Scientist: How does a small protein grip a β-sheet that mixes greasy side chains with lysine and arginine, where burying the grease risks stranding a charge? The target is a NIPSNAP domain-containing protein from a marine sediment metagenome, and the binder is a 94-residue minibinder.

Target: MVVYMLTVWYPFNKAQEVTNIVSKYTTFPDFITKWRVFGTAAGKKGVKSYNLIYVQDDKTAEATAYIVRLQQEFTDAVDGYTYKVEILLSMSDMQKAQAVKL

Starting binder: GKSKKRKKLEKLEKKFEKVEEKFEDFLESKDEDEAEEVFEMLLDMFREMSSGGKHAFVFYFDRGPDNLPEDVEDLYIVMRFMLEDFAEEVEEEE

This is the structural model for those sequences.
């Protein structure tokens, strides 16, 4: 299992526009097994959301392409929308890595 | 001395060290009681992060069935990111 962190920023006054686009996406490709959204209010800077996206092993190329393509739709449609995509190790992977001798 | 934000960050980091220890125990055991303990510790940290300021509701939206072990792992990851972001904010102000 591969985990992505998608971090998203957009102005408060664009929240409805973002929601309208989100509502069109009720399903994802089979290689995306979970997508959880944790929204926060970042003071005067607008909304910041942390998105945990779980992807099947060996599907990182497809998942990255899909996630970036989807984020480009938001970026094109919503002024002030920006994002960052990061691949995370699972806790299990981090424990395995800590066991590796250097 | 230290700024109000720096003191809050240090308090949260100490709490998170304890959370990490309990989280490692949970990952090894997969015990539901340990998951509940870590979950409550994380909720306490989220409340602490919101106190005294204009931060930051954590809204939890899920696609798929909930279960306590998965909820704990997701909250742990998000708390790590939020603490890292807070630490960067503190350093930029200093």
């Amino acid at each position: 299992m591969v985990v992505y962190m998608l971090t998203v920023w957009y102005p408060f006054n664009k929240a409805q526009e973002v929601t309208n686009i989100v509502s069109k996406y009720t399903t994802f490709p089979d290689f995306i097994t979970k997508w959880r959204v944790f929204g926060t209010a970042a003071g005067k800077k607008g909304v910041k959301s942390y998105n945990l996206i779980y992807v099947q092993d060996d599907k990182t190329a497809e998942a990255t392409a899909y996630i970036v393509r989807l984020q480009q739709e938001f970026t094109d449609a919503v002024d002030g929308y920006t994002y960052k995509v990061e691949i995370l190790l699972s806790m299990s992977d981090m424990q395995k890595a800590q066991a590796v001798k250097l | 001395g230290k700024s109000k934000k720096r003191k809050k960050l240090e308090k949260l980091e100490k709490k998170f060290e304890k959370v990490e220890e309990k989280f490692e125990d949970f990952l090894e055991s997969k015990d539901e009681d340990e998951a509940e303990e870590v979950f409550e510790m994380l909720l306490d940290m989220f409340r602490e992060m919101s106190s005294g300021g204009k931060h930051a509701f954590v809204f939890y939206f899920d696609r798929g069935p909930d279960n306590l072990p998965e909820d704990v792992e997701d909250l742990y990851i998000v708390m790590r990111f939020m603490l890292e972001d807070f630490a960067e904010e503190v350093e930029e102000e200093e």

Colleague: It needs complementary shapes and partners for the polar groups it buries. All the structures and outcomes here are computed predictions about the interface, and none is measured. Each design is compared with the baseline, the best binder so far.

Scientist: Take E24→T + Y60→H + R63→M + M82→L. Binder E24 has no steady contact, Y60 grazes target R36 and V37, R63 grazes target F28, K34 and W35, and M82 rests on target Y50. Would this design outcompete the baseline?

Colleague: No, it is predicted to lose heavily. No reliable bound arrangement emerges, so there are no new contacts to read. Branched leucine may fit Y50 less well than flexible methionine, but any of the four substitutions could be responsible.

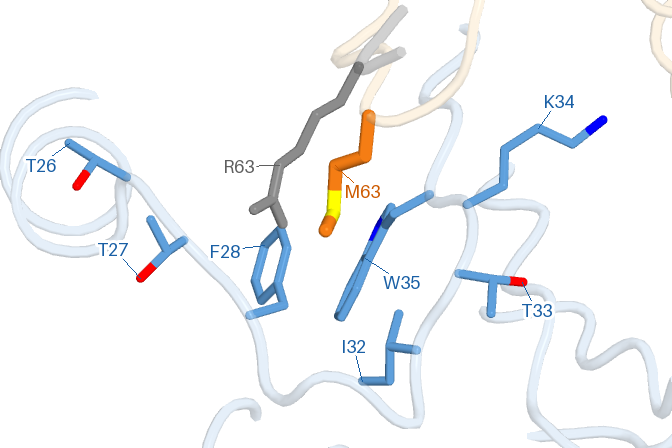
R63→M near target F28, K34 and W35, with the old side chain gray, the new one orange and target residues blue. Only one of the repeated predictions is pictured each time, with dashes for its possible hydrogen bonds; a bond that most other predictions lack is treated as absent in the text.

Scientist: Binder A56, in the strand, only brushes target T40 and A41. How would A56→F fare?

Colleague: Likely on par with the baseline. The ring merely skims target G39, so the added bulk apparently finds little to bury against.

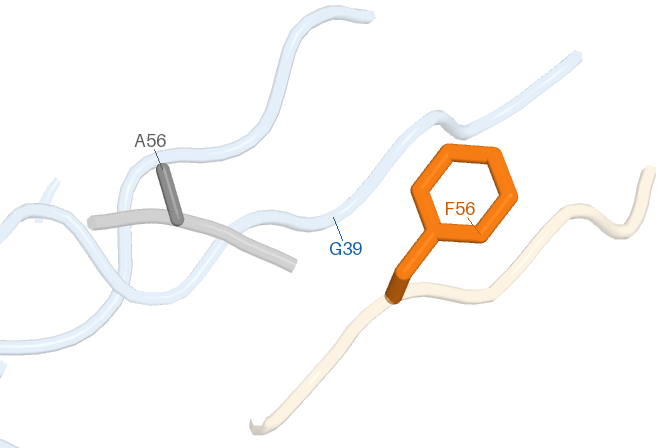
A56→F beside target G39, with the old binder laid onto the new pose.

Scientist: Consider D66→E + Y76→A + V78→W + F81→I. D66 grazes target R36, and Y76 grazes target M91. In the binder's third helix, V78 sits on target F38 and L52, and F81 on target M5, Y50 and L88. Is binding more or less avid?

Colleague: Much less avid, by prediction, with no dependable pose. Tryptophan could crowd valine's space while isoleucine underfills the ring's, though neither effect is isolated.

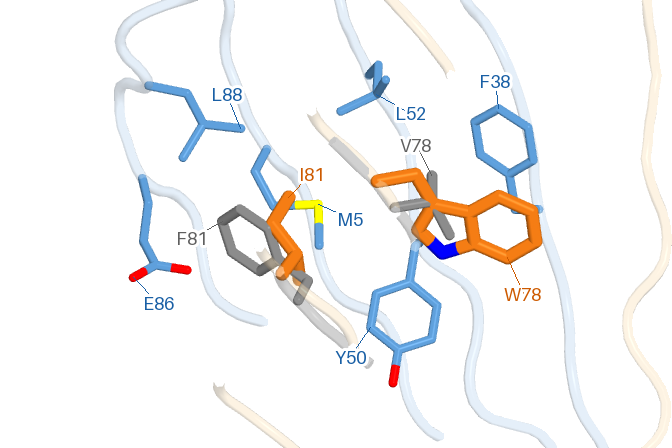
F81→I and V78→W among target M5, F38, Y50, L52 and L88.

Scientist: L75, on that helix, leans against target F38. Should I prioritize L75→V?

Colleague: No, predicted binding falls sharply, and the complex has no convincing arrangement. Valine is shorter and less comfortable in a helix, so it may fail to reach F38 or may unsettle the binder. Being hydrophobic is apparently not enough.

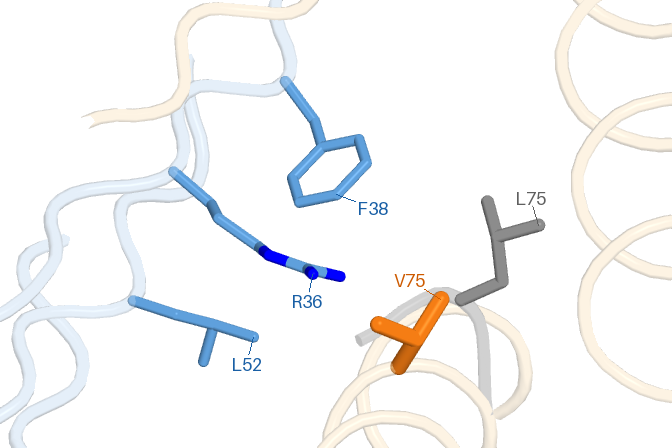
L75→V near target R36, F38 and L52.

Scientist: Does E24→S + A56→R + F61→M + I77→L make the binder stick better? E24 lacks a steady partner, A56 brushes target T40 and A41, loop residue F61 brushes target W35 and R36, and I77 lies on target L52.

Colleague: No, modelled binding is far worse, and the placement is uncertain. Arginine may be unwelcome on a surface already carrying positive charges, or leucine's branching may misfit L52. The causes cannot be separated.

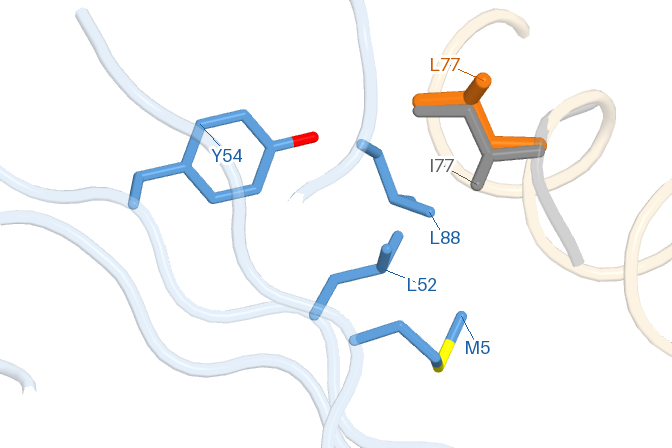
I77→L near target M5, L52, Y54 and L88.

Scientist: Now R63→A + D74→N + L75→M + V78→A. R63 skims target F28, K34 and W35. D74 forms salt bridges with target K34 and R36, hydrogen-bonds to target Y54 and packs against it and L52. L75 and V78 both meet target F38, and V78 also meets L52. Does the modelled complex tighten or loosen?

Colleague: It loosens greatly, leaving no trustworthy pose. Asparagine removes the charge facing two basic residues and alanine removes hydrophobic bulk, both plausible contributors.

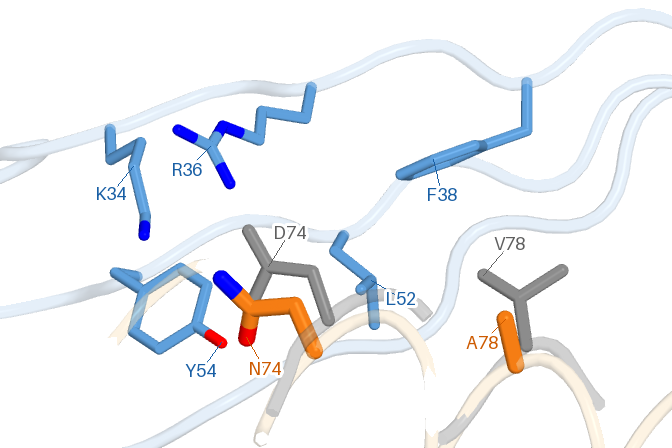
D74→N and V78→A near target K34, R36, F38, L52 and Y54, with the variant laid onto the earlier design's pose.

Scientist: Binder D62 sits in a loop without a steady target contact. Would D62→E outcompete the baseline?

Colleague: Plausibly not; the predictions look evenly matched. The longer glutamate reaches target R36, but packs against it without a salt bridge, which may be why it adds so little.

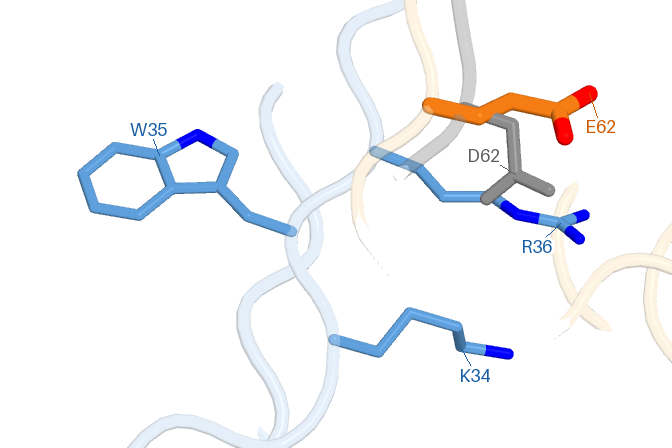
D62→E near target K34, W35 and R36.

Scientist: Were the binder to carry E24→F, replacing that unpartnered glutamate in its first helix, how would it fare?

Colleague: It is predicted to do better, and becomes the baseline. F24 has no steady target contact either, but binder F59 now packs on target V37. The effect may be indirect, through how the binder folds or settles; the contacts do not establish a cause.

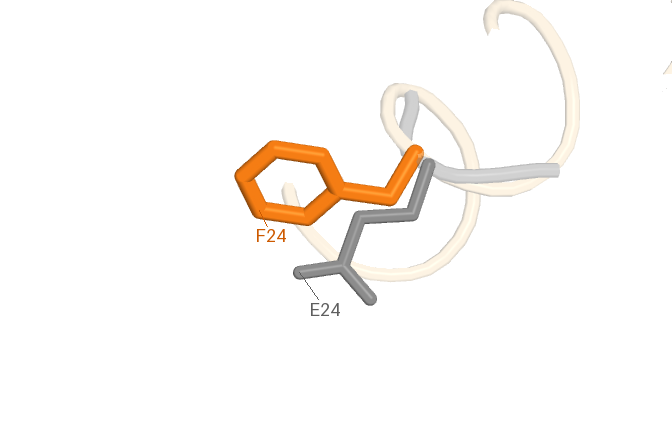
E24→F, with the old binder laid onto the new pose and no target residue close enough to draw.

Scientist: Next is S50→H + F61→A + D62→F + E70→D, all in loops. In this baseline, binder S50 touches target T40. F61 nestles against target V22, F28, W35 and V37, with a backbone hydrogen bond to W35. D62 touches target K34 and pairs with R36, while E70 pairs with K34. More or less avid?

Colleague: About equally avid in the model, so the baseline stays. F62 takes over F61's contacts, backbone bond included, while A61 only grazes target W35 and R36. H50 keeps T40, D70 loses its salt bridge, and binder F46 and V58 come away from target F38. The relocated ring probably compensates, suggesting that this patch accepts an aromatic from either position.

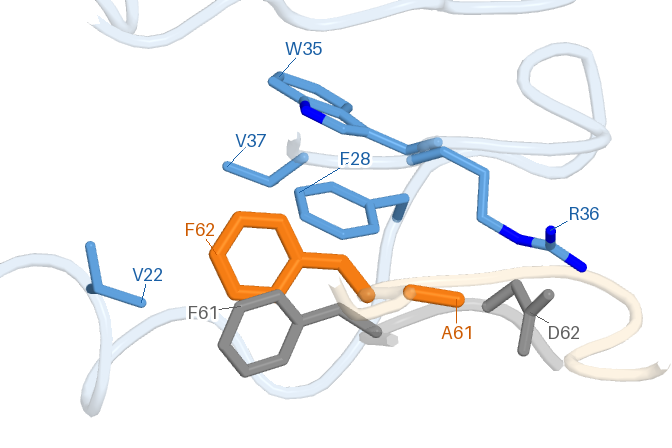
D62→F and F61→A near target V22, F28, W35, R36 and V37, with the old binder laid onto the new pose.

Scientist: Should I prioritize H55→F + A56→F + V58→Q + F59→D, along the binder's strand? H55 has no steady contact, A56 brushes target G39 and T40, V58 lies on target F38, and F59 packs on target V37 and bonds to its backbone.

Colleague: Yes, predicted binding rises greatly, and this becomes the baseline. F56 makes a backbone hydrogen bond with target G39 and packs on G39 and V47. Q58 takes over the pairing with V37, D59 forms a salt bridge with target R36, and F55 just skims G39. Elsewhere, binder F57 meets target F38, Y60 leaves R36 and meets target V22, and S50 bonds to the backbone of target A41.

The strand seems to slip by one residue, which would point different side chains at the target while extending its sheet. No single substitution earns the credit; A56→F alone was neutral in the starting binder.

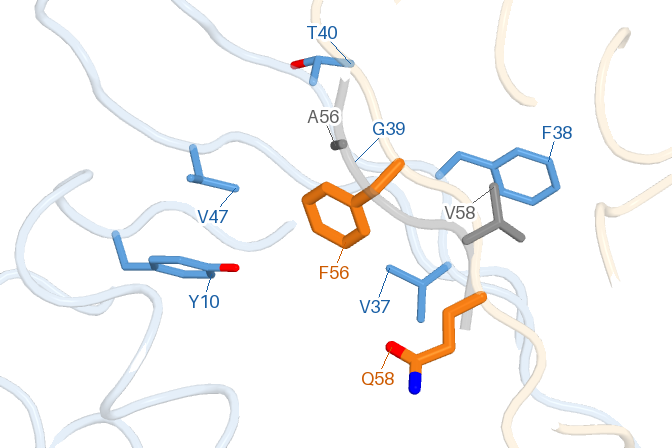
A56→F and V58→Q along target V37, F38, G39, T40 and V47.

Scientist: Does F23→L + S50→D + F55→I + F57→P improve sticking? F23 rests on target M91, S50 touches target T40 and bonds to A41's backbone, F55 skims target G39, and F57 lies on target F38.

Colleague: No, predicted binding worsens, and the pose shifts. L23 keeps M91 and I55 reaches T40, but D50 and P57 have no steady partners. Binder F56 picks up F38, while F46 leaves it and S51 loses its backbone pairing with A41. Proline suits strands poorly and aspartate may disturb the loop, though neither is tested alone.

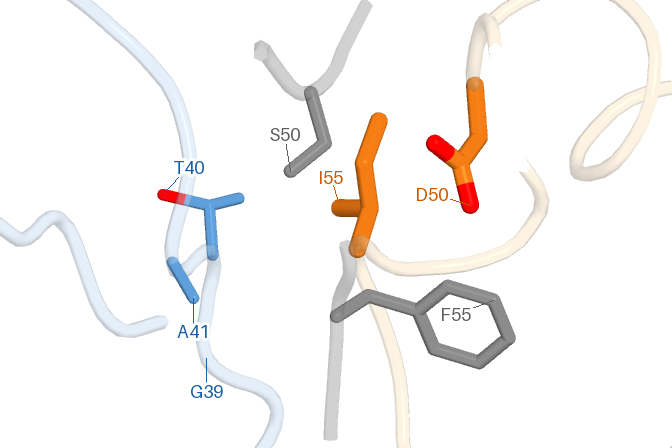
F55→I and S50→D near target G39, T40 and A41.

Scientist: In the current baseline, binder F24 packs on target Q98. Does F24→N tighten or loosen the modelled complex?

Colleague: It loosens it greatly. N24 has no steady contact, binder F46 leaves target F38 and T40, and S50 leaves T40, although F55 reaches it. Those distant losses suggest that the ring helps position the binder in a way small, polar asparagine cannot.

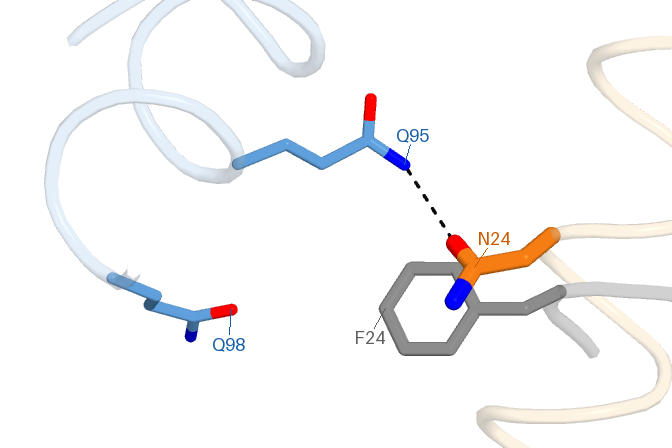
F24→N near target Q95 and Q98.

Scientist: Would F24→L + F61→V + F81→S + M82→Q outcompete the baseline? F24 touches target Q98, F61 now spans target F28 and I32 through W35, F81 covers target M5, Y50 and L88, and M82 meets target T40 and Y50.

Colleague: No, it is predicted to lose. L24 misses Q98, and S81 and Q82 keep only Y50. V61 retains the ring's partners and adds a backbone bond to W35, while binder S50 and S51 lose hydrogen bonds to target A41. Gains such as binder D62 pairing with target R36 seem insufficient to offset the reduced packing.

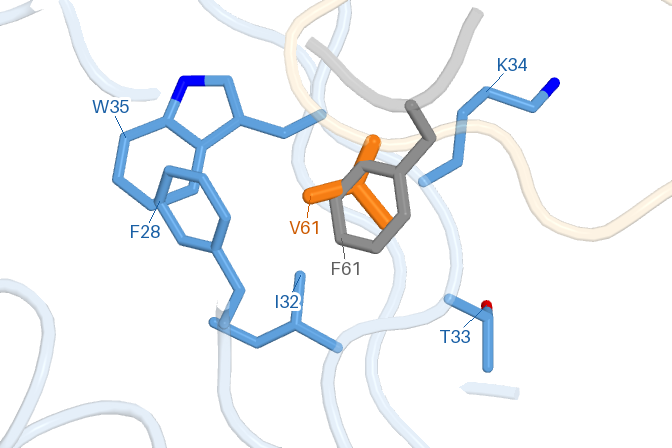
F61→V against target F28, I32, T33, K34 and W35.

Scientist: Binder K54, just before the strand, only brushes target T40 and A41. How would K54→L fare?

Colleague: Likely worse than the baseline, according to the model. L54 skims target G39 and T40, while binder S50 and S51 lose hydrogen bonds to A41's backbone. Lysine may favor the loop shape that presents those serines.

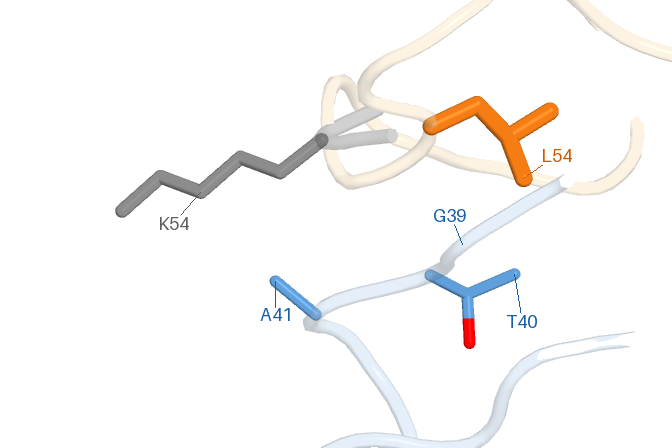
K54→L near target G39, T40 and A41.

Scientist: What about F61→A alone, where the ring lies across target F28 and I32 through W35? More or less avid?

Colleague: Far less avid, by prediction. A61 has no steady contact, and binder F46 and S50 also lose their packing on the target. The earlier design that tolerated this substitution had a different strand and supplied F62. Here no replacement ring is added, and alanine is probably too small to anchor the loop.

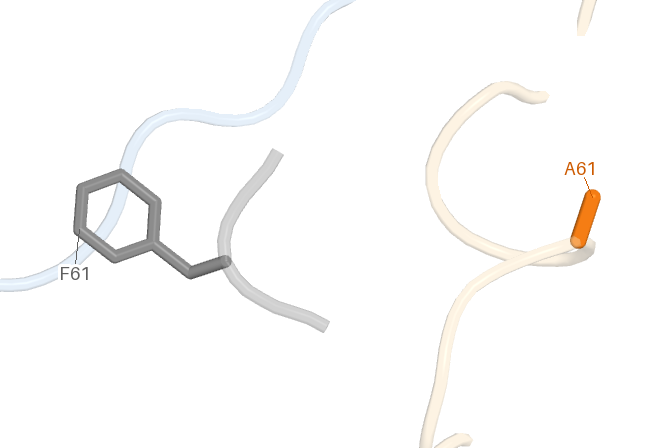
F61→A, with the old binder laid onto the new pose and no target residue close enough to draw.

Scientist: Binder F57 rests on target F38. Should I prioritize F57→E?

Colleague: No, expected binding drops steeply. E57 finds no steady partner, and binder S50 and S51 lose their hydrogen bonds to target A41. A carboxylate is costly to bury against a ring, and since proline also lost this contact, the position seems to need a large nonpolar surface.

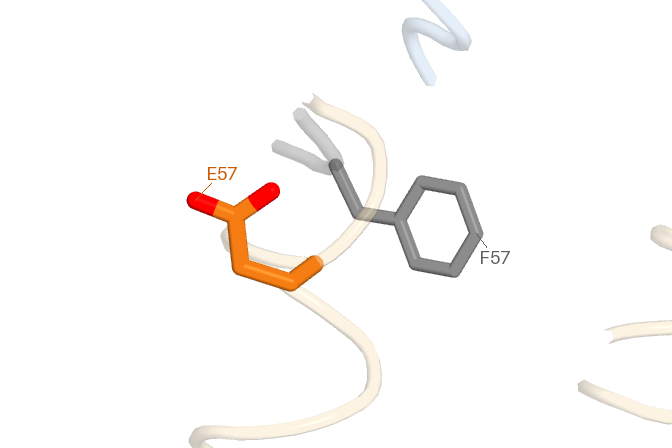
F57→E, with the old binder laid onto the new pose and no target residue close enough to draw.

Scientist: Does K54→I + D59→Y + F61→H + M82→L help the binder stick? K54 brushes target T40 and A41, D59 pairs with target R36, F61 covers target F28 and I32 through W35, and M82 meets target T40 and Y50.

Colleague: No, modelled binding is far worse, and the binder shifts. Y59 and H61 lack steady contacts, I54 only grazes A41, and L82 keeps just Y50. Binder D66 pairs with R36 instead, but F46 and S50 lose packing. Removing a charge and a hydrophobic anchor together could explain this.

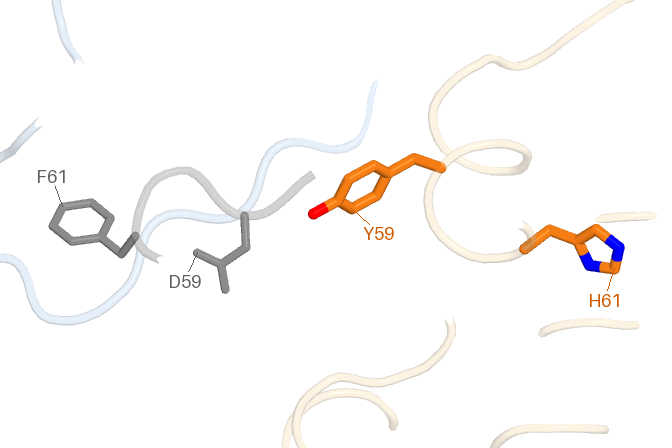
F61→H and D59→Y, with the old binder laid onto the new pose and no target residue close enough to draw.

Scientist: Binder S51 packs on target A41, pairs with it backbone to backbone, and also hydrogen-bonds to the backbone at target A41 and G43. Does S51→I tighten or loosen the modelled complex?

Colleague: It loosens it greatly. I51 holds no steady contact, and binder F46 and S50 lose packing, although Y60 gains a hydrogen bond to target R36. Isoleucine lacks the hydroxyl and is probably too bulky for such a close approach.

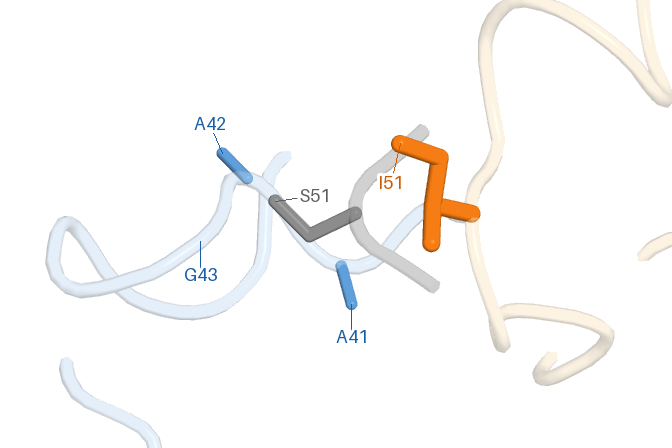
S51→I near target A41, A42 and G43.

Scientist: Which design is best overall?

Colleague: The one carrying E24→F + H55→F + A56→F + V58→Q + F59→D. It is predicted to bind far better than the start, with a confidently modelled interface.

Final binder: GKSKKRKKLEKLEKKFEKVEEKFFDFLESKDEDEAEEVFEMLLDMFREMSSGGKFFFQDYFDRGPDNLPEDVEDLYIVMRFMLEDFAEEVEEEE

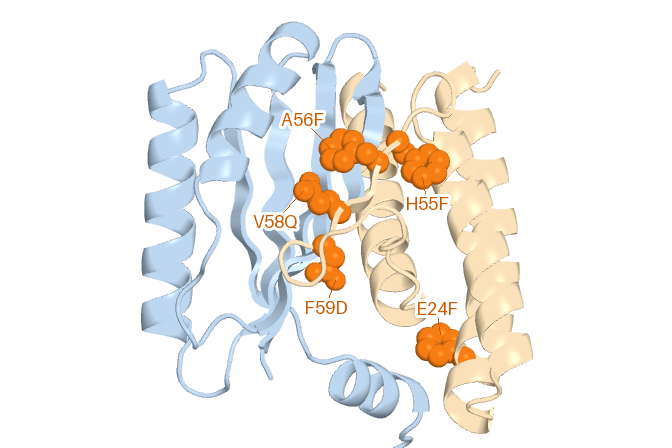
The whole final complex, with the target pale blue, the binder pale orange and side chains that differ from the start as orange spheres.

Scientist: So what does this target want from a binder?

Colleague: The predictions favor a strand whose backbone pairs with target G39, V37 and W35, through binder F56, Q58 and Y60. They favor hydrophobic cover for target F38, including binder F57 and L75, a sizeable nonpolar residue at binder 61, phenylalanine at 24, and a small hydrogen-bonding serine at 51.

On the third helix, binder I77, V78, F81 and M82 cover the patch around target Y50 and L52. Acidic D59, D71 and D74 answer target R36 and K34, while D85 and E89 meet target K48 and K45. Support for these comes from contacts and combined substitutions, so their individual worth is less certain.

The predictions argue against shrinking the hydrophobic anchors, putting charge or proline at binder 57, or replacing S51 or K54 with greasy side chains.